A lone tryptophan sits in one of the helices of cytochrome c oxidase assembly factor 4 homolog, a mitochondrial protein from Ecdysozoa. It belongs to the mostly helical site targeted here by a series of nanobody variants.

Target sequence: MSADPHRRARVTRDEDEDEEEDPVEAMIAKTGCLEKHYAIQFCMADHKDWRKCQEQVKDFQHCITEHNKKKYQ

Starting nanobody: EVKLVESGGGLVQPGGSLRLSCAASGFIFDIFIMGWYRQTPGKQRDLVADITSYGTTNYGDSVKGRFTISRDNTKNTVYLQMNSLKPEDTAVYYCAAAIVPGMPPIYWGQGTQVTVSS

This is the structural model for those sequences.
């Protein structure tokens, strides 16, 4: 639905049909693991220390491994 | 099964060039930061170069201006063009894949030997 009401503050009148999506995020989203990828990025931004973000890495690795099993069967 | 397979290593004279290739399979290549690391005996693996999904490159200080990393997402391959080689560049070179910048890679290749000697 191109005129979604919850977008009012973001959308001015004429919808921009050529609105660019981040192609890398779109690709990660197709895996179903985008939120877990964001969790790593957020953790790294907060702590600036990958050692403190291992739980988030584990969650993403598990998610992407499950996706890979489906895709490469 | 995730596989990273390096090729293109060998013996070369100082001042020479080599091109390394790394063929990837078993994972979604396009979403990873691909990189090259090198290791000499008794030392840790040092970053040589990496390249993000967006094409942004980063190089170690000792190779800046001499090495060029690139990737071809249609072939699931990352390359390292190594010019003006020095004896100090002698090492095992590893292909690797990382999730986000600043994080150690989670996938590694078996390595290819590069030897720079007259």
């Amino acid at each position: 639905m191109s005129a979604d009401p919850h977008r009012r503050a973001r959308v001015t009148r004429d919808e921009d049909e050529d609105e660019e999506e981040d192609p890398v995020e779109a690709m990660i989203a197709k895996t179903g693991c985008l939120e877990k990828h964001y969790a790593i990025q957020f953790c790294m931004a907060d702590h600036k220390d990958w050692r403190k973000c291992q739980e988030q890495v584990k969650d993403f690795q598990h998610c992407i491994t499950e996706h890979n099993k489906k895709k490469y069967q | 099964e995730v596989k990273l397979v390096e090729s293109g290593g060998g013996l070369v004279q100082p001042g020479g060039s080599l091109r390394l290739s790394c063929a990837a399979s078993g994972f979604i290549f396009d979403i990873f930061i691909m990189g090259w690391y090198r290791q000499t005996p008794g030392k840790q693996r040092d970053l040589v170069a990496d390249i993000t999904s967006y094409g942004t490159t980063n190089y170690g200080d000792s190779v800046k201006g001499r090495f060029t990393i690139s990737r071809d997402n249609t072939k699931n391959t990352v390359y390292l063009q190594m010019n003006s080689l020095k004896p100090e560049d002698t090492a095992v070179y590893y292909c690797a894949a990382a999730i986000v910048p600043g994080m150690p890679p989670i996938y590694w290749g078996q390595g290819t030997q590069v030897t720079v000697s007259s």

All structures and effects on binding are computed, and none has been checked by experiment. Residues are numbered sequentially along each chain, not by an antibody scheme. Each variant edits the current lead, initially the starting nanobody, in one of its binding loops: CDR1, CDR2 or CDR3.

## Proline at 27

Problem: What does F to P at position 27, in CDR1, do?

Solution: The modelled interface deteriorates. The binder's F27 makes a backbone hydrogen bond to target Y72, while the proline variant has no reliable pose. Proline may distort the loop, or the missing ring may matter.

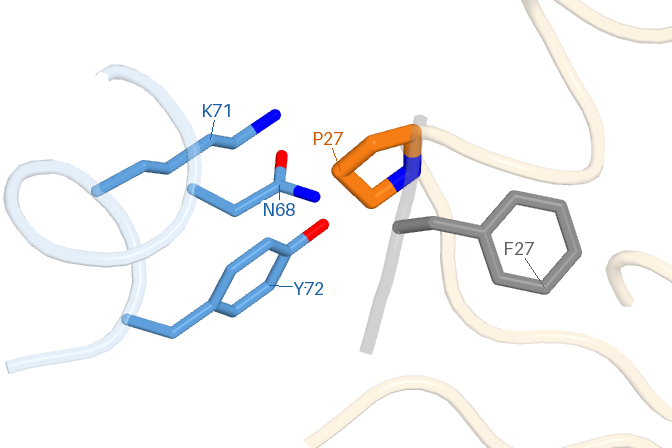
F to P at position 27, overlaid on the earlier pose, with the old side chain gray, the new orange, and target N68, K71 and Y72 blue. Throughout, dashed lines are the polar contacts of just the one model drawn; the text counts only contacts that most of the models share.

## Methionine at 28

Problem: How does I to M at position 28, next door, fare?

Solution: It scores below the current lead. The binder's I28 rests against target H67, and with methionine the placement becomes uncertain. A stiffer, branched side chain may fit better.

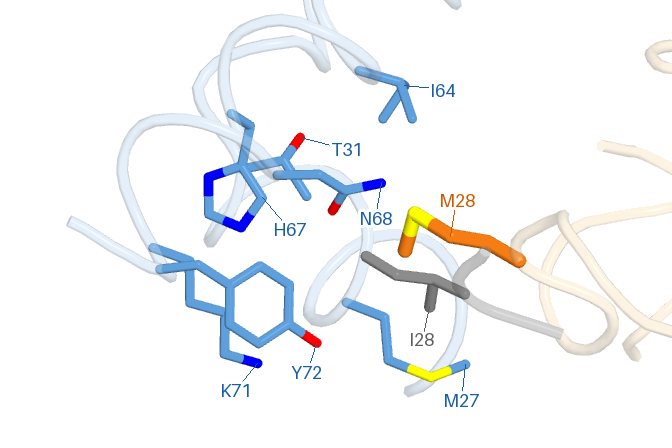
I to M at position 28, with target T31, H67 and N68.

## Arginine at 27

Problem: What about a charge in CDR1, with F to R at position 27?

Solution: This is expected to hurt. No dependable pose remains to show the bond to target Y72. Arginine keeps an ordinary backbone, which suggests that the phenylalanine ring itself supports the loop.

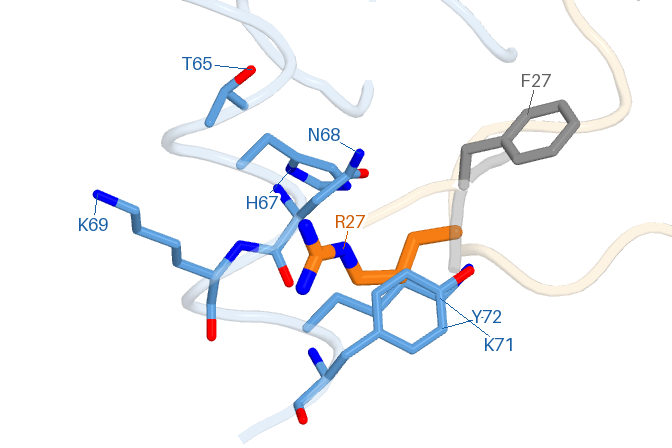
F to R at position 27, overlaid on the earlier pose near target N68, K71 and Y72.

## Isoleucine at 107

Problem: Does Y to I at position 107, in CDR3, matter?

Solution: It is computed to be unfavorable. The tyrosine only grazes target I64, yet its replacement leaves the pose unresolved. So faint a contact does not explain the result.

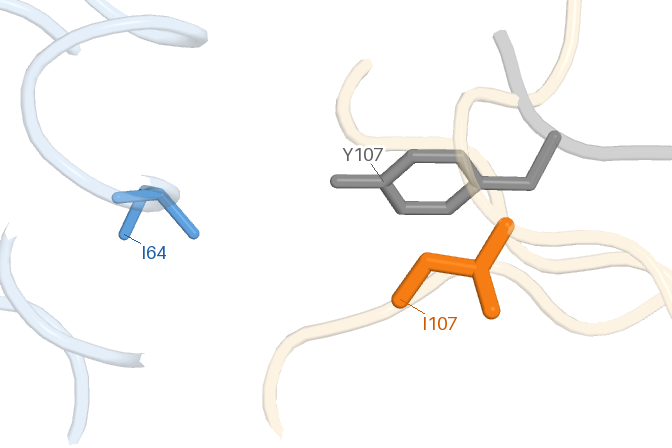
Y to I at position 107, with target I64.

## Leucine at 99

Problem: What happens when I to L at position 99 moves a side-chain branch in CDR3?

Solution: The modelled interface improves, and this becomes the current lead. Isoleucine touches target I40 and F60 and makes a backbone hydrogen bond to H37. Leucine instead lies along target F60, Q61 and I64, apparently a better match for that helix face. Binder I31 also gains target I64 and binder V100 gains V57, while binder M103 gives up I40 and M44.

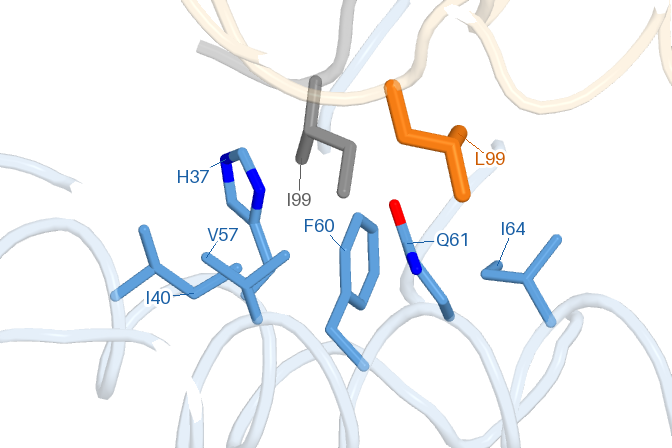
I to L at position 99, with target H37, I40, F60, Q61 and I64.

## Glycine at 99

Problem: How does CDR3 respond to L to G at position 99?

Solution: The edit is predicted to be strongly deleterious. Glycine has no side chain to cover target F60, Q61 and I64, and no convincing pose emerges. Lost packing and a looser loop are both plausible causes.

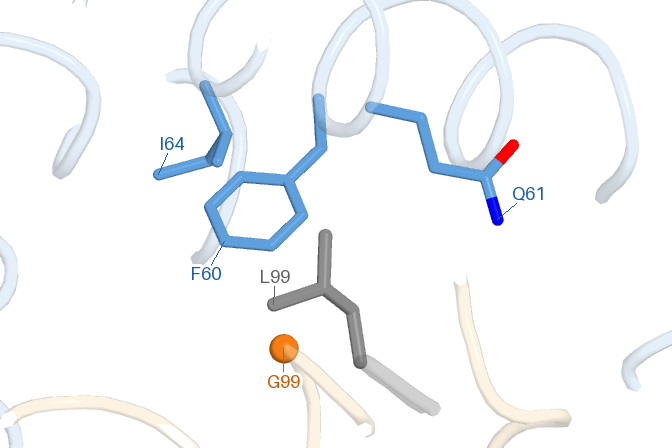
L to G at position 99, with target F60, Q61 and I64.

## Leucine at 54

Problem: In CDR2, what follows from Y to L at position 54?

Solution: The variant scores far below the current lead. Tyrosine hydrogen-bonds to target D22 and leans on D22 and V24, whereas the leucine variant cannot be placed reliably. The acidic D22 probably needs a polar partner.

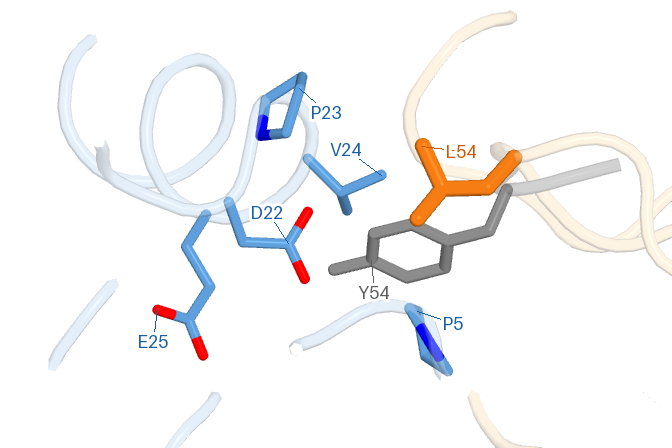
Y to L at position 54, with target D22, V24 and E25.

## Phenylalanine at 26

Problem: What does G to F at position 26 do to CDR1?

Solution: The modelled interface deteriorates sharply. The glycine backbone hydrogen-bonds to target N68, and with phenylalanine the pose is in doubt. The loop may depend on glycine's small size or backbone freedom.

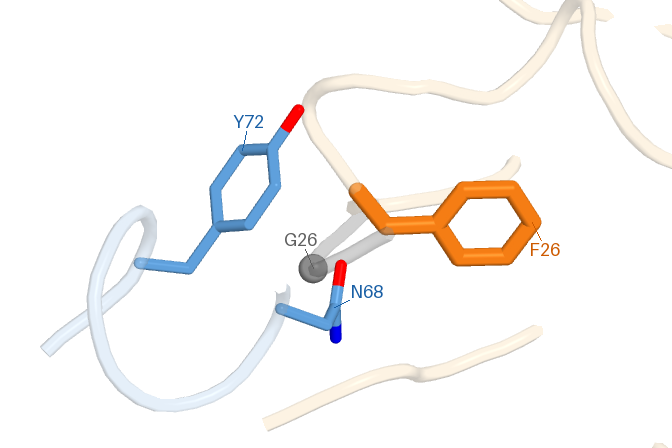
G to F at position 26, overlaid on the earlier pose near target N68 and Y72.

## Arginine at 54

Problem: How does Y to R at position 54, in CDR2, compare?

Solution: It is expected to help and is carried into the current lead. The hydrogen bond to target D22 becomes a salt bridge, and contact with V24 remains. Like tyrosine, arginine can donate hydrogen bonds, and its positive charge may add attraction in this setting.

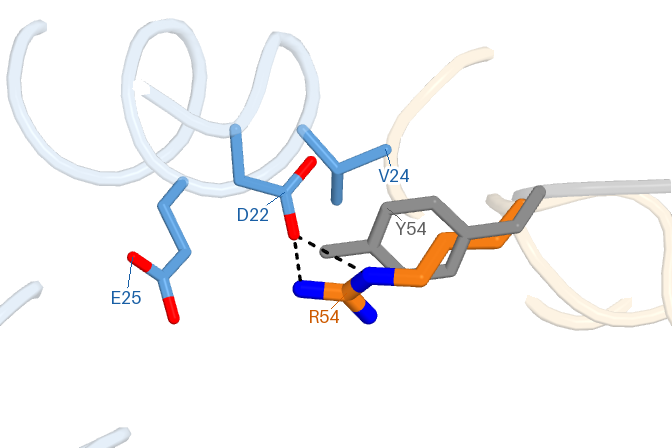
Y to R at position 54, with target D22, V24 and E25.

## Leucine at 102

Problem: What comes of G to L at position 102, in CDR3?

Solution: The edit is predicted to be neutral and is not kept. Glycine only brushes target W50, and leucine finds no lasting contact, so the added bulk seems to go unused.

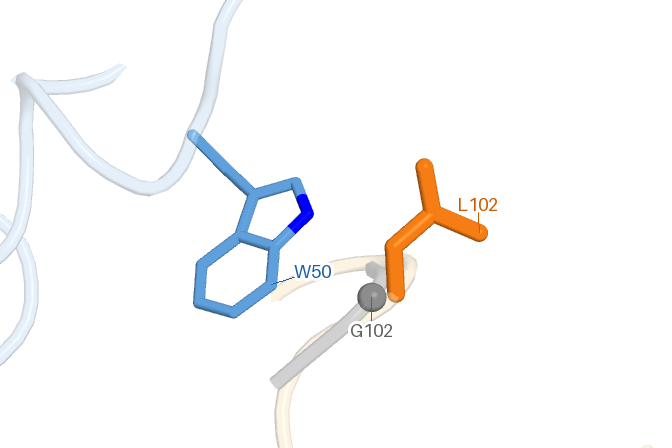
G to L at position 102, with target W50.

## Serine at 27

Problem: How does CDR1 take a small polar residue, with F to S at position 27?

Solution: This is computed to be highly unfavorable. The pose with its backbone bond to target Y72 gives way to an uncertain one. Proline, arginine and serine all fall short, pointing to a role for the aromatic ring.

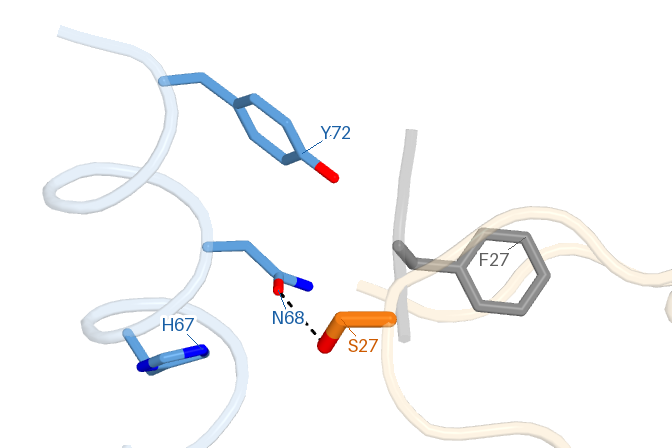
F to S at position 27, with target H67, N68 and Y72.

## Phenylalanine at 26, revisited

Problem: With R54 now in the binder, how does G to F at position 26 fare?

Solution: It scores far below the current lead. Here glycine just skims target N68 and Y72, while phenylalanine makes a backbone hydrogen bond to N68 and presses on Y72.

However, the pose shifts. Binder I28, I31 and I106 gain target T31, V24 and V57, respectively, but binder I31 and F32 lose I64, and binder S53 loses V24. The rearrangement may cost more than the new contacts return.

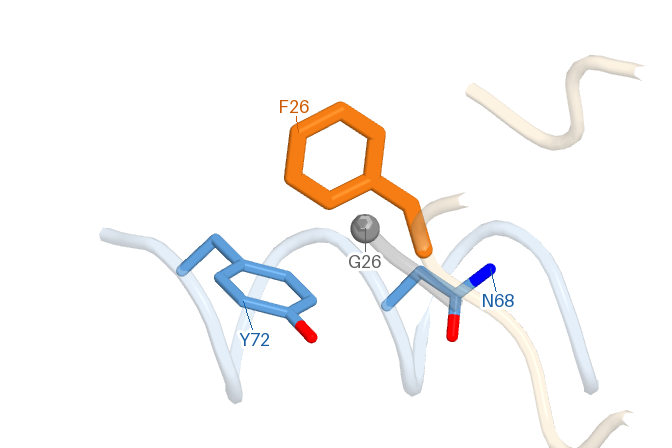
G to F at position 26, with target N68 and Y72.

## Valine at 103

Problem: What is the effect of M to V at position 103, a shorter side chain in CDR3?

Solution: It is predicted to be beneficial, and the variant becomes the current lead. Valine keeps methionine's contacts with target W50 and V57, and binder G102 gains a backbone hydrogen bond to W50. The compact side chain may let the loop settle against the tryptophan, although binder S53 loses target V24 and binder V100 loses V57.

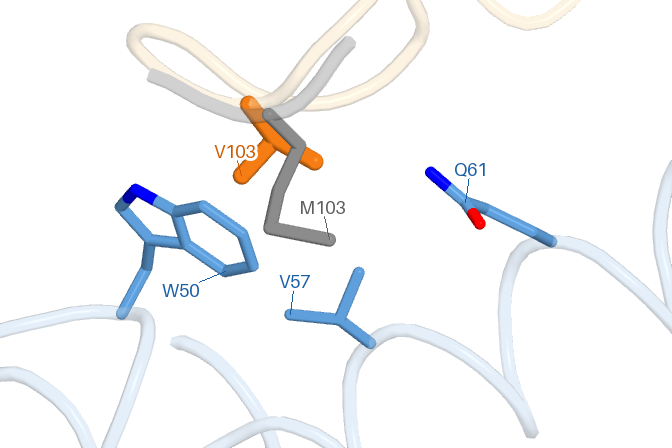
M to V at position 103, with target W50, V57 and Q61.

## Tyrosine at 54

Problem: What if R to Y at position 54 restores the starting CDR2?

Solution: The variant scores about level with the current lead, so arginine stays. The salt bridge to target D22 goes, but binder Y54 and S53 both meet target V24. That packing may offset the lost charge pair in this background.

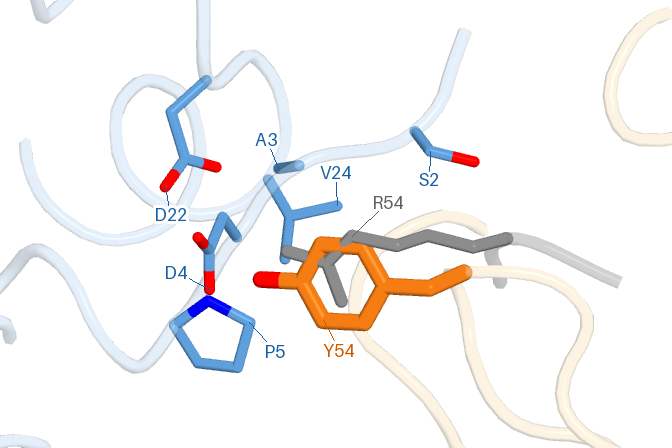
R to Y at position 54, with target D22 and V24.

## Isoleucine at 103

Problem: Does V to I at position 103, one extra carbon in CDR3, make a difference?

Solution: The modelled interface deteriorates greatly. Both residues contact target W50 and V57, but the backbone bond from binder G102 to W50 disappears. Isoleucine, like methionine, may be too large for the fit that valine allows.

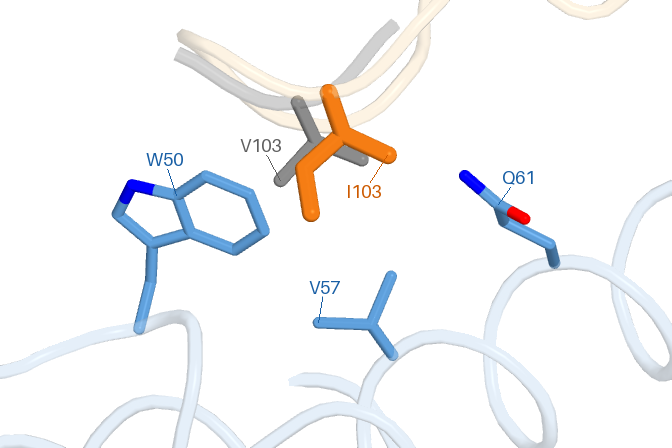
V to I at position 103, with target W50, V57 and Q61.

## Tyrosine at 99

Problem: What does an aromatic ring do in CDR3, with L to Y at position 99?

Solution: It is expected to hurt badly. Leucine fits against target F60, Q61 and I64, while tyrosine yields no trustworthy pose. Together with glycine and isoleucine, this suggests a spot selective for both size and shape.

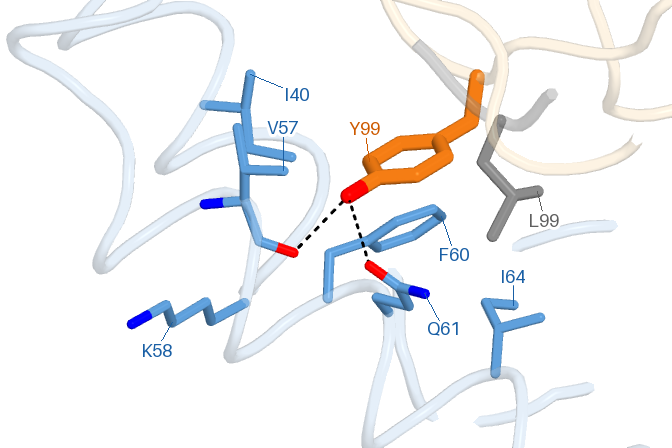
L to Y at position 99, with target I40, F60, Q61 and I64.

## Glutamate at 102

Problem: How does G to E at position 102, an acidic edit in CDR3, turn out?

Solution: The modelled interface is about as good as before, and glycine stays. The backbone bond to target W50 fades to a glancing contact. Losing that bond alone therefore probably does not explain the large penalty for isoleucine at 103.

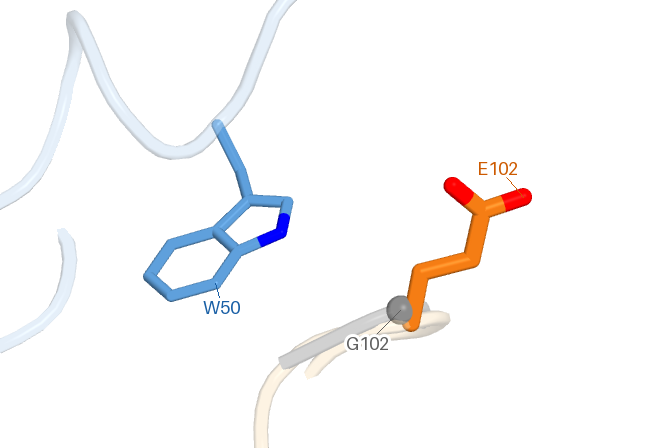
G to E at position 102, with target W50.

## Tryptophan at 31

Problem: What results from I to W at position 31, in CDR1?

Solution: It is computed to be very unfavorable. Isoleucine nestles among target M27, I28 and I64, and the tryptophan variant has no clear placement. Its double ring is probably too bulky for that space.

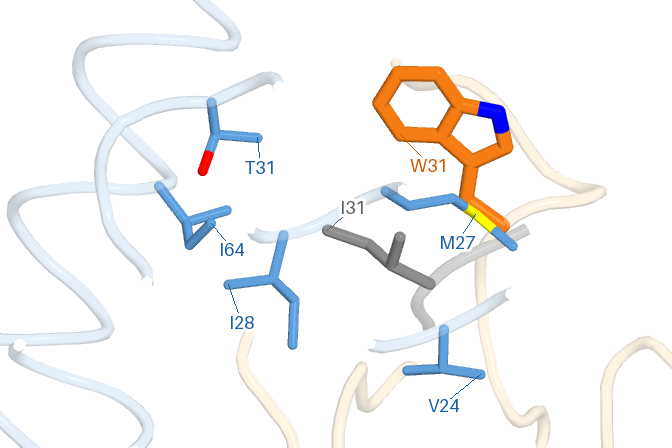
I to W at position 31, with target M27, I28 and I64.

## What the predictions favor

The best design combines I to L at position 99, Y to R at position 54 and M to V at position 103. It scores far above the start, and its interface is predicted with moderate confidence.

Final sequence: EVKLVESGGGLVQPGGSLRLSCAASGFIFDIFIMGWYRQTPGKQRDLVADITSRGTTNYGDSVKGRFTISRDNTKNTVYLQMNSLKPEDTAVYYCAAALVPGVPPIYWGQGTQVTVSS

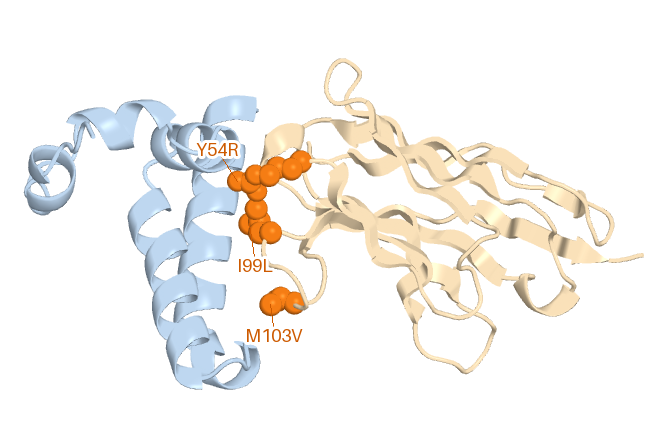
The final complex, with the target pale blue, the binder pale orange and the side chains that differ from the start as orange spheres.

The predictions favor modestly sized hydrophobic side chains against this target's helices: leucine at binder position 99 for target F60, Q61 and I64, isoleucine at 31 for target M27, I28 and I64, and valine at 103 for target W50 and V57. Binder D30, F32, V100, P104 and I106 add packing, though no variant tests them.

Near target D22, the models prefer a long side chain that can donate hydrogen bonds at binder position 54, either arginine or, about equally in the final background, tyrosine. They also favor keeping the binder's G26, F27, I28 and Y107, while position 102 tolerates leucine or glutamate without gain. The edits to avoid most are added bulk at 26, 31, 99 or 103, glycine at 99, serine at 27 and leucine at 54.